Interviewer: The target is a retrotransposon gag domain-containing protein from Trifolium: MNFKQHDNETLGEAYERFNLQKRKCPNHSLDLMELMQIFTGGMRTQHRMHLDASTGGSINAKTAEEVKELIEQICQNEYNMSNERTSKPDGMLQLDKETSY

The starting nanobody, numbered sequentially along its chain, is: QVQLAESGGGLVQAGGSLRLSCAASGRGFSDYVMGWFRQAPGKERDFVAGIDESGGFAYYADSVKGRFTITRDNYKNTLYLQMDSLKPEDTAVYYCKGIRFVRGSGGGYEVWGQGTLVTVSS

The two are predicted to dock like this:
């Protein structure tokens, strides 16, 4: 099983597509560690950098469950920021300004 | 395969500037995504800034955005952190880190420097 995030795909969209592919695949014997290695290995570099940053630089020391939880947190934050019409006052509206080089 | 050594730390007054360097030895520096992390006494290590292999994409923690600039020189095999408008809260040991992400893996081949102390006095 291989996986690659598309150039025009958010991390959340990639994660959803990966989970659908997993359900359709006879490789249901893959454990969580293998699944997380496949998914994270296919992520775009920007998101792999973000994942490593969120671990304080300790990505290699994280369990597969910790990695999964961090990915889901990143996806949720991405979704919340893209849904600026929510009534949340948290100031997470300026995504493009915060993702500069 | 790559080894990292930080330099440029020291004591500086609030509002001042420092430039940290991280010299890479060995082969393949340009294959590594690089970053700076910092750890204040009794605290967990925090992300400061990261930069991709080519230097084309940089990412900053909110607390340093606009004050710190990460750069790299792949000809000199050196990573830099320009720190301006320093605050006492920036006092920490600063570590440079490289990671070469591996296909089909959750992580990669990582390397850490030993750190350089930055002290910002009020």
């Amino acid at each position: 099983m291989n996986f690659k995030q598309h150039d025009n795909e958010t991390l959340g969209e990639a994660y959803e597509r990966f989970n659908l592919q997993k359900r359709k695949c006879p490789n249901h014997s893959l454990d969580l560690m293998e699944l997380m290695q496949i998914f994270t290995g296919g992520m775009r570099t920007q998101h792999r950098m973000h994942l490593d940053a969120s671990t304080g630089g300790s990505i290699n020391a994280k369990t597969a469950e910790e990695v999964k939880e961090l990915i889901e947190q990143i996806c949720q934050n991405e979704y919340n920021m893209s849904n600026e019409r929510t009534s949340k006052p948290d100031g997470m509206l300026q995504l493009d300004k915060e993702t500069s080089y | 395969q790559v080894q990292l050594a930080e330099s440029g730390g020291g004591l500086v007054q609030a509002g001042g500037s420092l430039r940290l360097s991280c010299a890479a030895s060995g082969r393949g520096f340009s294959d590594y995504v690089m970053g700076w992390f910092r750890q204040a006494p009794g605290k967990e290590r925090d992300f400061v800034a990261g930069i991709d292999e080519s230097g084309g994409f940089a990412y900053y923690a909110d607390s340093v955005k606009g004050r710190f600039t990460i750069t790299r020189d792949n000809y000199k095999n050196t990573l830099y952190l320009q720190m301006d408008s320093l605050k006492p809260e920036d006092t920490a040991v600063y570590y440079c880190k490289g990671i070469r992400f591996v296909r089909g893996s959750g992580g990669g081949y990582e390397v850490w420097g030993q750190g350089t102390l930055v002290t910002v006095s009020s």

Designer: Every structure and effect here comes from comparing computed models, with nothing measured.

Interviewer: How do V33S and K97H together alter the way the binder recognises the target?

Designer: Predicted recognition worsens sharply. V33 in CDR1 rests against target M49, while K97 in CDR3 forms a salt bridge with target D52 and a hydrogen bond to the backbone of target G57. The variant cannot be placed reliably. Serine offers less nonpolar surface, and histidine is shorter than lysine and mostly uncharged, so either could be responsible.

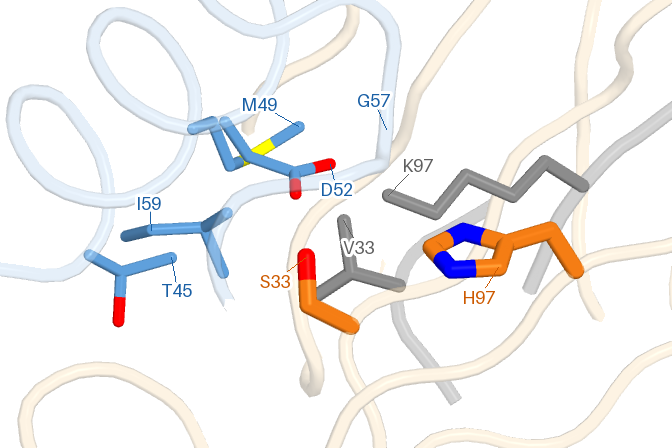
K97H and V33S near target M49, D52 and G57, with old side chains gray, new ones orange and target residues blue. Only one of the repeated predictions is pictured each time, with dashes for its possible hydrogen bonds; the description keeps to bonds found in a majority of the models.

Interviewer: What happens to binding in the S105D variant?

Designer: It is predicted to drop steeply. S105 in CDR3 hydrogen bonds through its backbone to target R48. Aspartate has the same backbone, yet no dependable complex emerges. Perhaps a larger or charged side chain disturbs the loop.

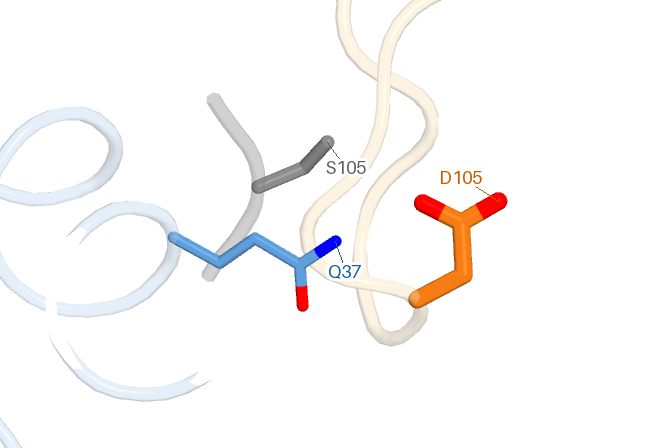
S105D overlaid on the earlier pose, beside target Q37.

Interviewer: Does V33T favour or disfavour binding?

Designer: It strongly disfavours modelled binding. Threonine resembles valine in shape but swaps a methyl for a hydroxyl where the binder meets target M49, and the placement becomes uncertain. I infer that this methionine prefers a nonpolar neighbour here.

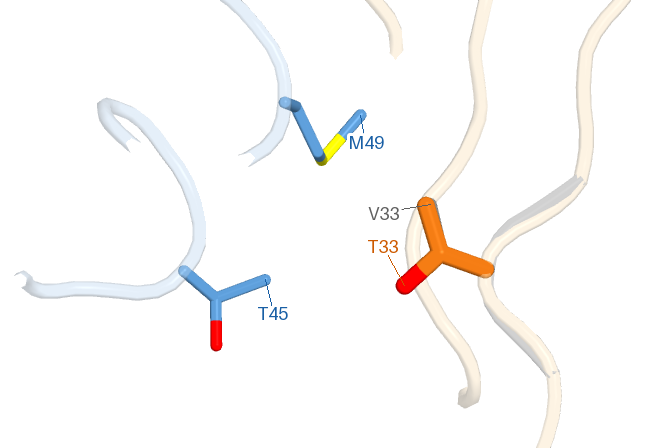
V33T overlaid on the earlier pose, near target T45 and M49.

Interviewer: Say we engineer F101V and S105I into the binder. Gain, loss, or no real change?

Designer: A large predicted loss. In CDR3, the F101 ring lies against target R48 and M49, and the S105 backbone bonds to that same arginine. The variant has no clear binding mode. Valine may cover too little surface, or isoleucine may crowd the loop.

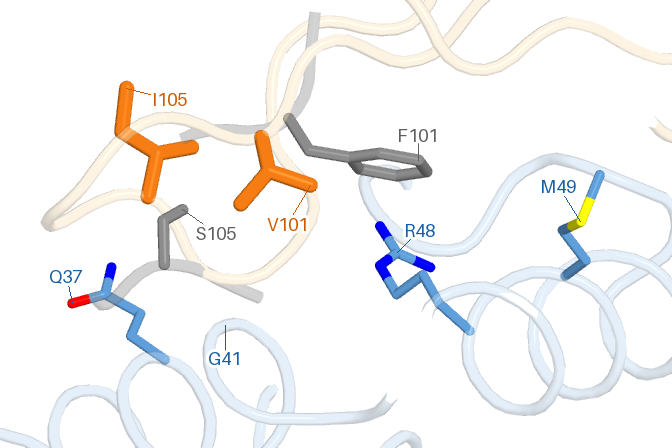
F101V and S105I with target Q37, G41, R48 and M49.

Interviewer: Does combining D52Y, F57M and G107D improve binding, or is it a liability?

Designer: It's a serious predicted liability. In CDR2, the binder's own D52 grazes target M49, and F57 covers target Q46 and M49. In CDR3, the G107 backbone bonds to target R48. With no trustworthy new pose, I can't separate the added bulk, the lost ring and the replaced glycine.

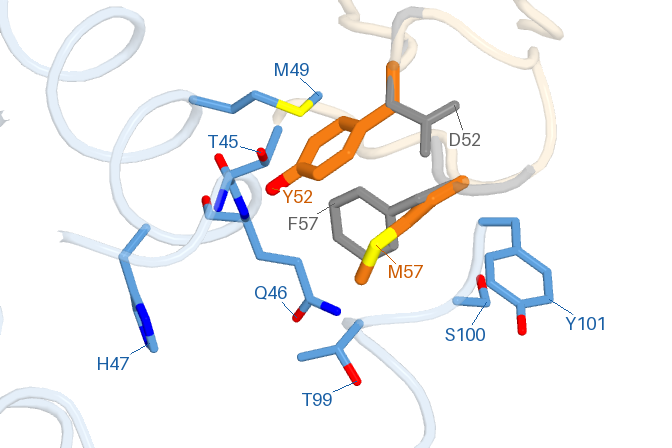
F57M and D52Y overlaid on the earlier pose, near target T45, Q46 and M49.

Interviewer: How do F57S and F101E alter recognition?

Designer: Modelled recognition becomes far worse. Both phenylalanines touch target M49, and with polar replacements the binder finds no convincing position. Stripping the aromatic cover from that methionine is a plausible cause.

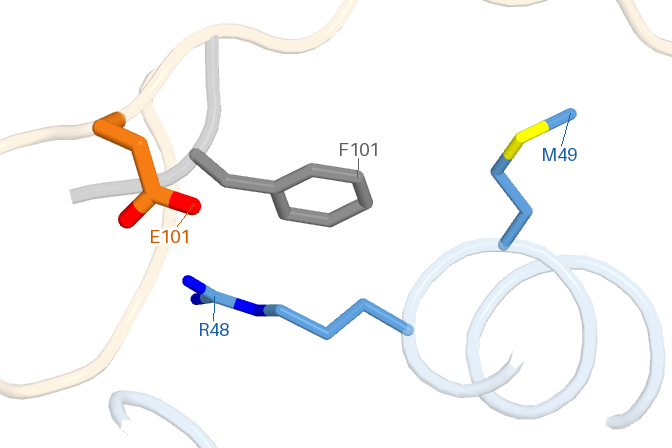
F101E overlaid on the earlier pose, beside target R48 and M49.

Interviewer: What happens to binding with E110V?

Designer: It is expected to fall a long way. E110 in CDR3 sits near target D52, so removing its negative charge might seem to relieve repulsion. Instead the complex becomes uncertain, a result the contacts don't explain.

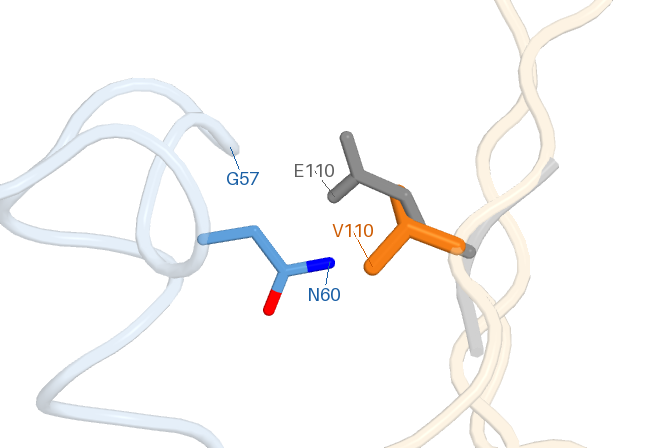
E110V overlaid on the earlier pose, near target G57 and N60.

Interviewer: Do D52L, G104Y and E110Q together favour or disfavour binding?

Designer: They heavily disfavour predicted binding. Binder D52 only brushes target M49, and G104 in CDR3 only brushes target Q37 and G41. Glutamine removes the charge at binder position 110, as valine does. That could matter, but without a reliable pose no single mutation takes the blame.

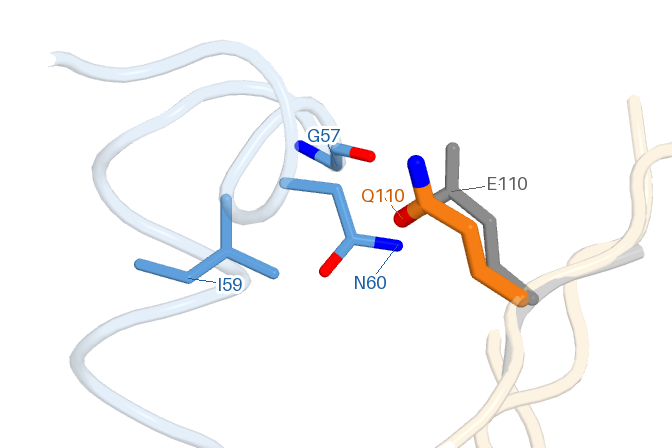
E110Q overlaid on the earlier pose, near target G57, I59 and N60.

Interviewer: Say we introduce G108D. Gain, loss, or no real change?

Designer: A large computed loss. G108 in CDR3 makes a backbone hydrogen bond to target N60, and with aspartate the binder's placement is unresolved. Glycine permits close approaches and unusual backbone angles, which this stretch may need.

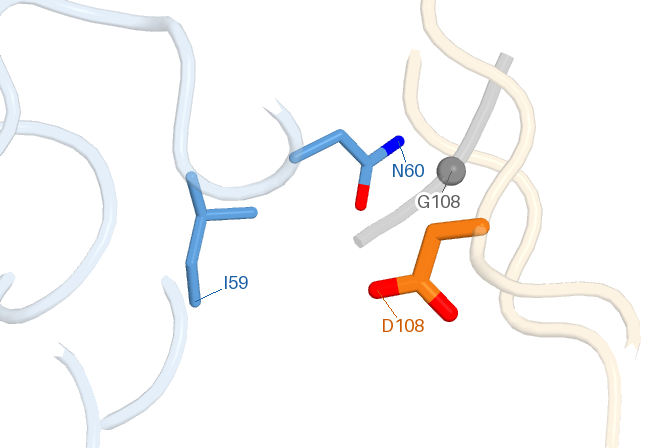
G108D beside target I59 and N60.

Interviewer: Is I51N with F101P an improvement or a liability?

Designer: A major predicted liability. I51 in CDR2 hardly reaches target M49, whereas F101 leans on target R48 and M49. No credible complex remains. Proline removes the ring and constrains the backbone, while asparagine might unsettle the nanobody's own packing.

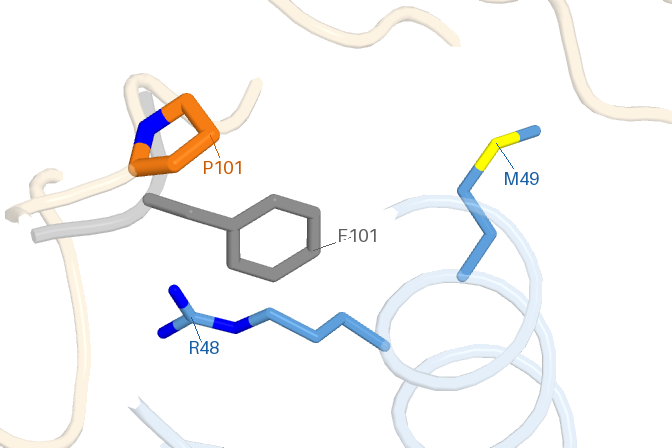
F101P overlaid on the earlier pose, beside target R48 and M49.

Interviewer: Still from the starting design, how do F57Y, G106T and G108S alter recognition?

Designer: Predicted recognition improves, making this the best design so far. Y57 keeps the ring against target Q46 and M49 and adds a hydrogen bond to target H50. In CDR3, G106 offers just a backbone bond to target T40. T106 keeps it, nestles against target Q37, T40 and I59, and adds hydrogen bonds to target T40, R48 and the M36 backbone.

S108 retains the backbone bond to target N60, which binder E110 now bonds to as well. Threonine's methyl and hydroxyl seem suited to this partly polar helical surface, though the trial isolates no mutation. All three carry forward.

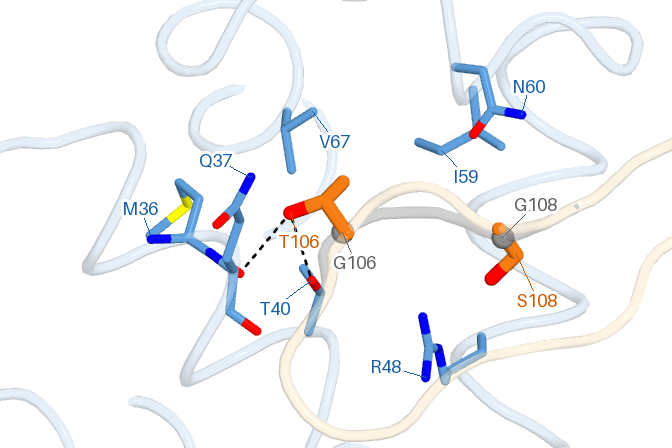
G106T and G108S among target M36, Q37, T40, R48, I59 and N60.

Interviewer: What happens to binding when I51L, D52W and G104H are added?

Designer: It is predicted to plunge. Binder I51 and D52 skim target M49, and G104 skims target Q37 and G41. The variant has no well-defined pose. Tryptophan or histidine might be too bulky, but such faint contacts explain little.

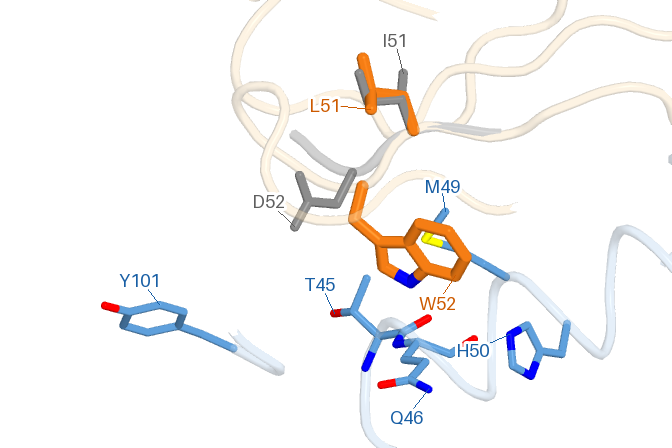
D52W and I51L overlaid on the earlier pose, near target Q46, M49 and H50.

Interviewer: Does F101E alone favour or disfavour binding?

Designer: It strongly disfavours computed binding. In the best design so far, F101 spans target T45, R48 and M49, and with glutamate the fit becomes doubtful. An acid near arginine sounds attractive, but this patch seems to want a broad nonpolar face, consistent with the valine and proline trials.

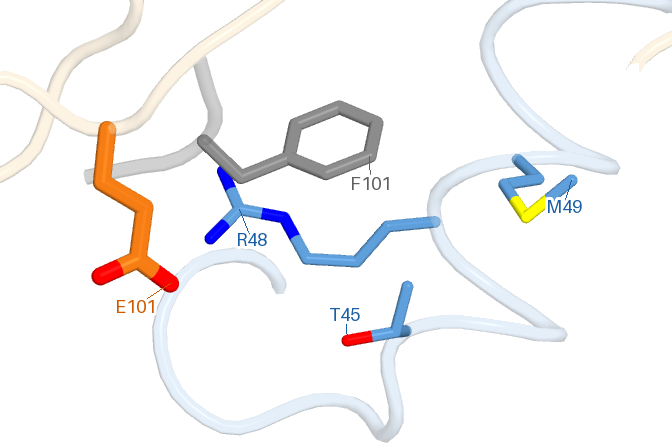
F101E overlaid on the earlier pose, with target T45, R48 and M49.

Interviewer: Say we engineer in V33I, Y59M and G104Y. Gain, loss, or no real change?

Designer: A predicted loss. I33 reaches target T45 as well as M49. In CDR2, Y59 lies against target H50 and A53, whereas M59 meets target M49 and H50. Y104 finds no steady partner.

The binder shifts, bringing F101 against target I59 and bonding E110 to the backbone of target I59 and N60. However, Y57 loses its bond to target H50, F101 leaves target M49, and V102 loses its backbone bond to target R48. Those losses probably outweigh the gains.

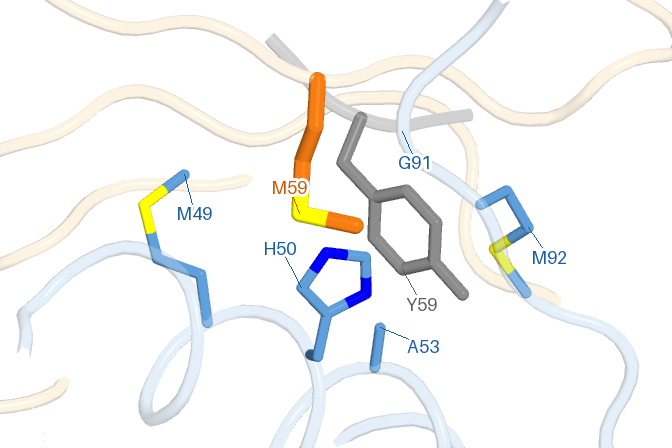
Y59M near target M49, H50 and A53.

Interviewer: Does Y57F with S108K improve binding, or is it a liability?

Designer: It's a severe predicted liability. Phenylalanine lacks the hydroxyl that bonds to target H50, and lysine puts a long, charged chain where the binder's backbone meets target N60. Either could hurt, and the new arrangement is too uncertain to read.

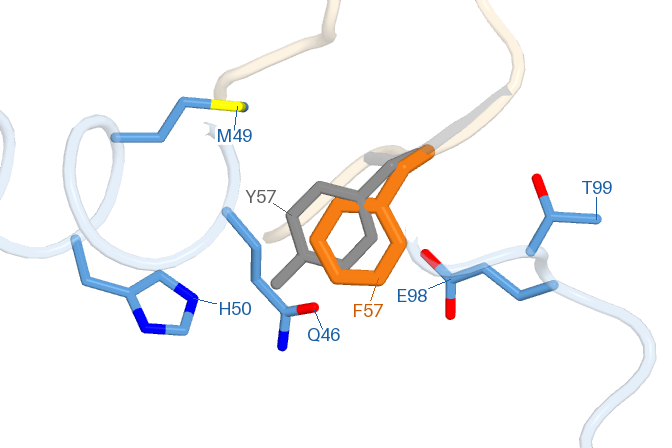
Y57F overlaid on the earlier pose, near target Q46, M49 and H50.

Interviewer: How does S108G alter recognition?

Designer: Modelled recognition improves. The restored glycine keeps the backbone bond to target N60, and binder T106 now also presses against target M36, perhaps because a more flexible loop settles better. So the earlier gain appears to come from F57Y, G106T or both. The best design so far now carries just those two mutations.

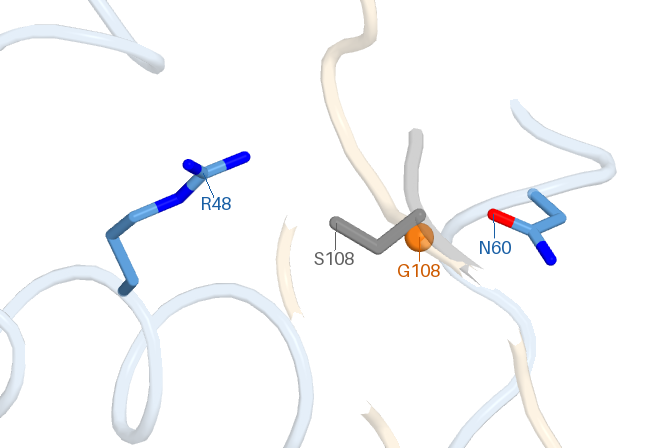
S108G beside target R48 and N60.

Interviewer: What happens to binding with S105V, G108D and E110T?

Designer: It is expected to go down sharply. V105 trades the backbone bond to target R48 for one to target T40, and touches target T40 and I59. D108 swaps its backbone bond to target N60 for a salt bridge with target R48. T110, like the glutamate, only grazes target N60.

The binder moves, and I99 meets target D52. T106 gains contact with target M33 and a bond to Q37, but loses its packing against target M36 and T40 and its backbone bond to R48. A new salt bridge apparently can't compensate for a displaced loop.

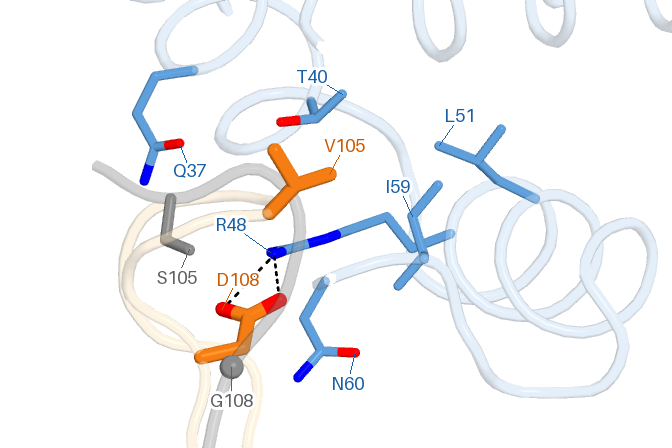
S105V and G108D among target T40, R48, I59 and N60.

Interviewer: Do G50I and G104Y favour or disfavour binding?

Designer: They favour predicted binding, and both are kept. G50 in CDR2 scarcely reaches target M49, while isoleucine sits against it, adding nonpolar cover. Position 104 goes from brushing target Q37 to laying a tyrosine on target I38 and hydrogen bonding to target N2. Binder D52 also closes on target M49, and R103 bonds to the backbone of target F3.

G104Y also appears in two losing trials, so its value may depend on its companions, and neither mutation gets sole credit.

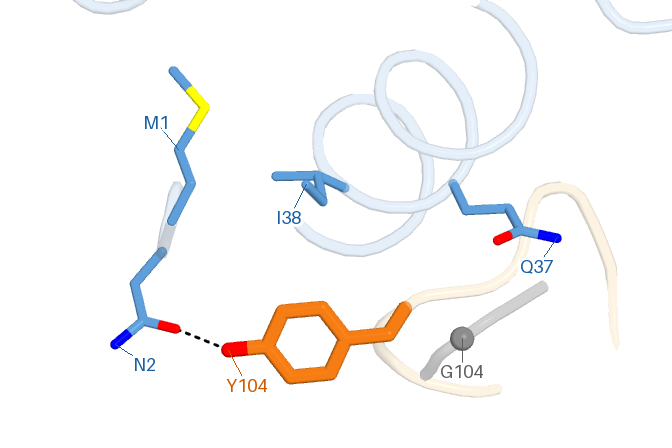
G104Y with target M1, N2, Q37 and I38.

Interviewer: Which design is best overall?

Designer: The one carrying G50I, F57Y, G104Y and G106T, which has a confidently modelled interface and far better predicted binding than the start: QVQLAESGGGLVQAGGSLRLSCAASGRGFSDYVMGWFRQAPGKERDFVAIIDESGGYAYYADSVKGRFTITRDNYKNTLYLQMDSLKPEDTAVYYCKGIRFVRYSTGGYEVWGQGTLVTVSS

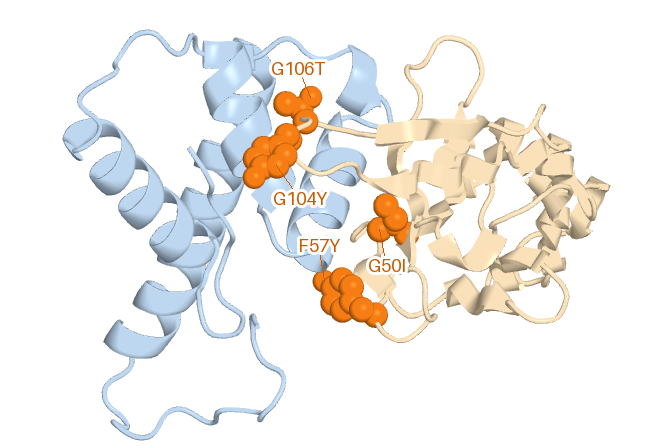
The whole final complex, with the target pale blue, the binder pale orange and side chains that differ from the start as orange spheres.

Interviewer: What does this target want from a binder?

Designer: The predictions favour nonpolar and aromatic cover around target M49, supplied by binder V33, I50, Y57 and F101, with Y57 and Y59 also engaging target H50. They favour a CDR3 whose backbone bonds to target R48 through V102, S105 and G107, and to target N60 through a flexible G108. Side chains that combine packing with a hydroxyl appear to suit binder positions 104 and 106.

The best design also keeps K97 paired with target D52, and framework residues F37, R45, F47 and W112 against the target's A53 and G56 to S58 patch, though none is tested alone.

The predictions argue against polar replacements at binder position 33, losing the ring at 101, aspartate at 105 or 108, and valine at 110. They also favour adding contacts while preserving the pose, since both variants that visibly shift it fare worse despite their new interactions.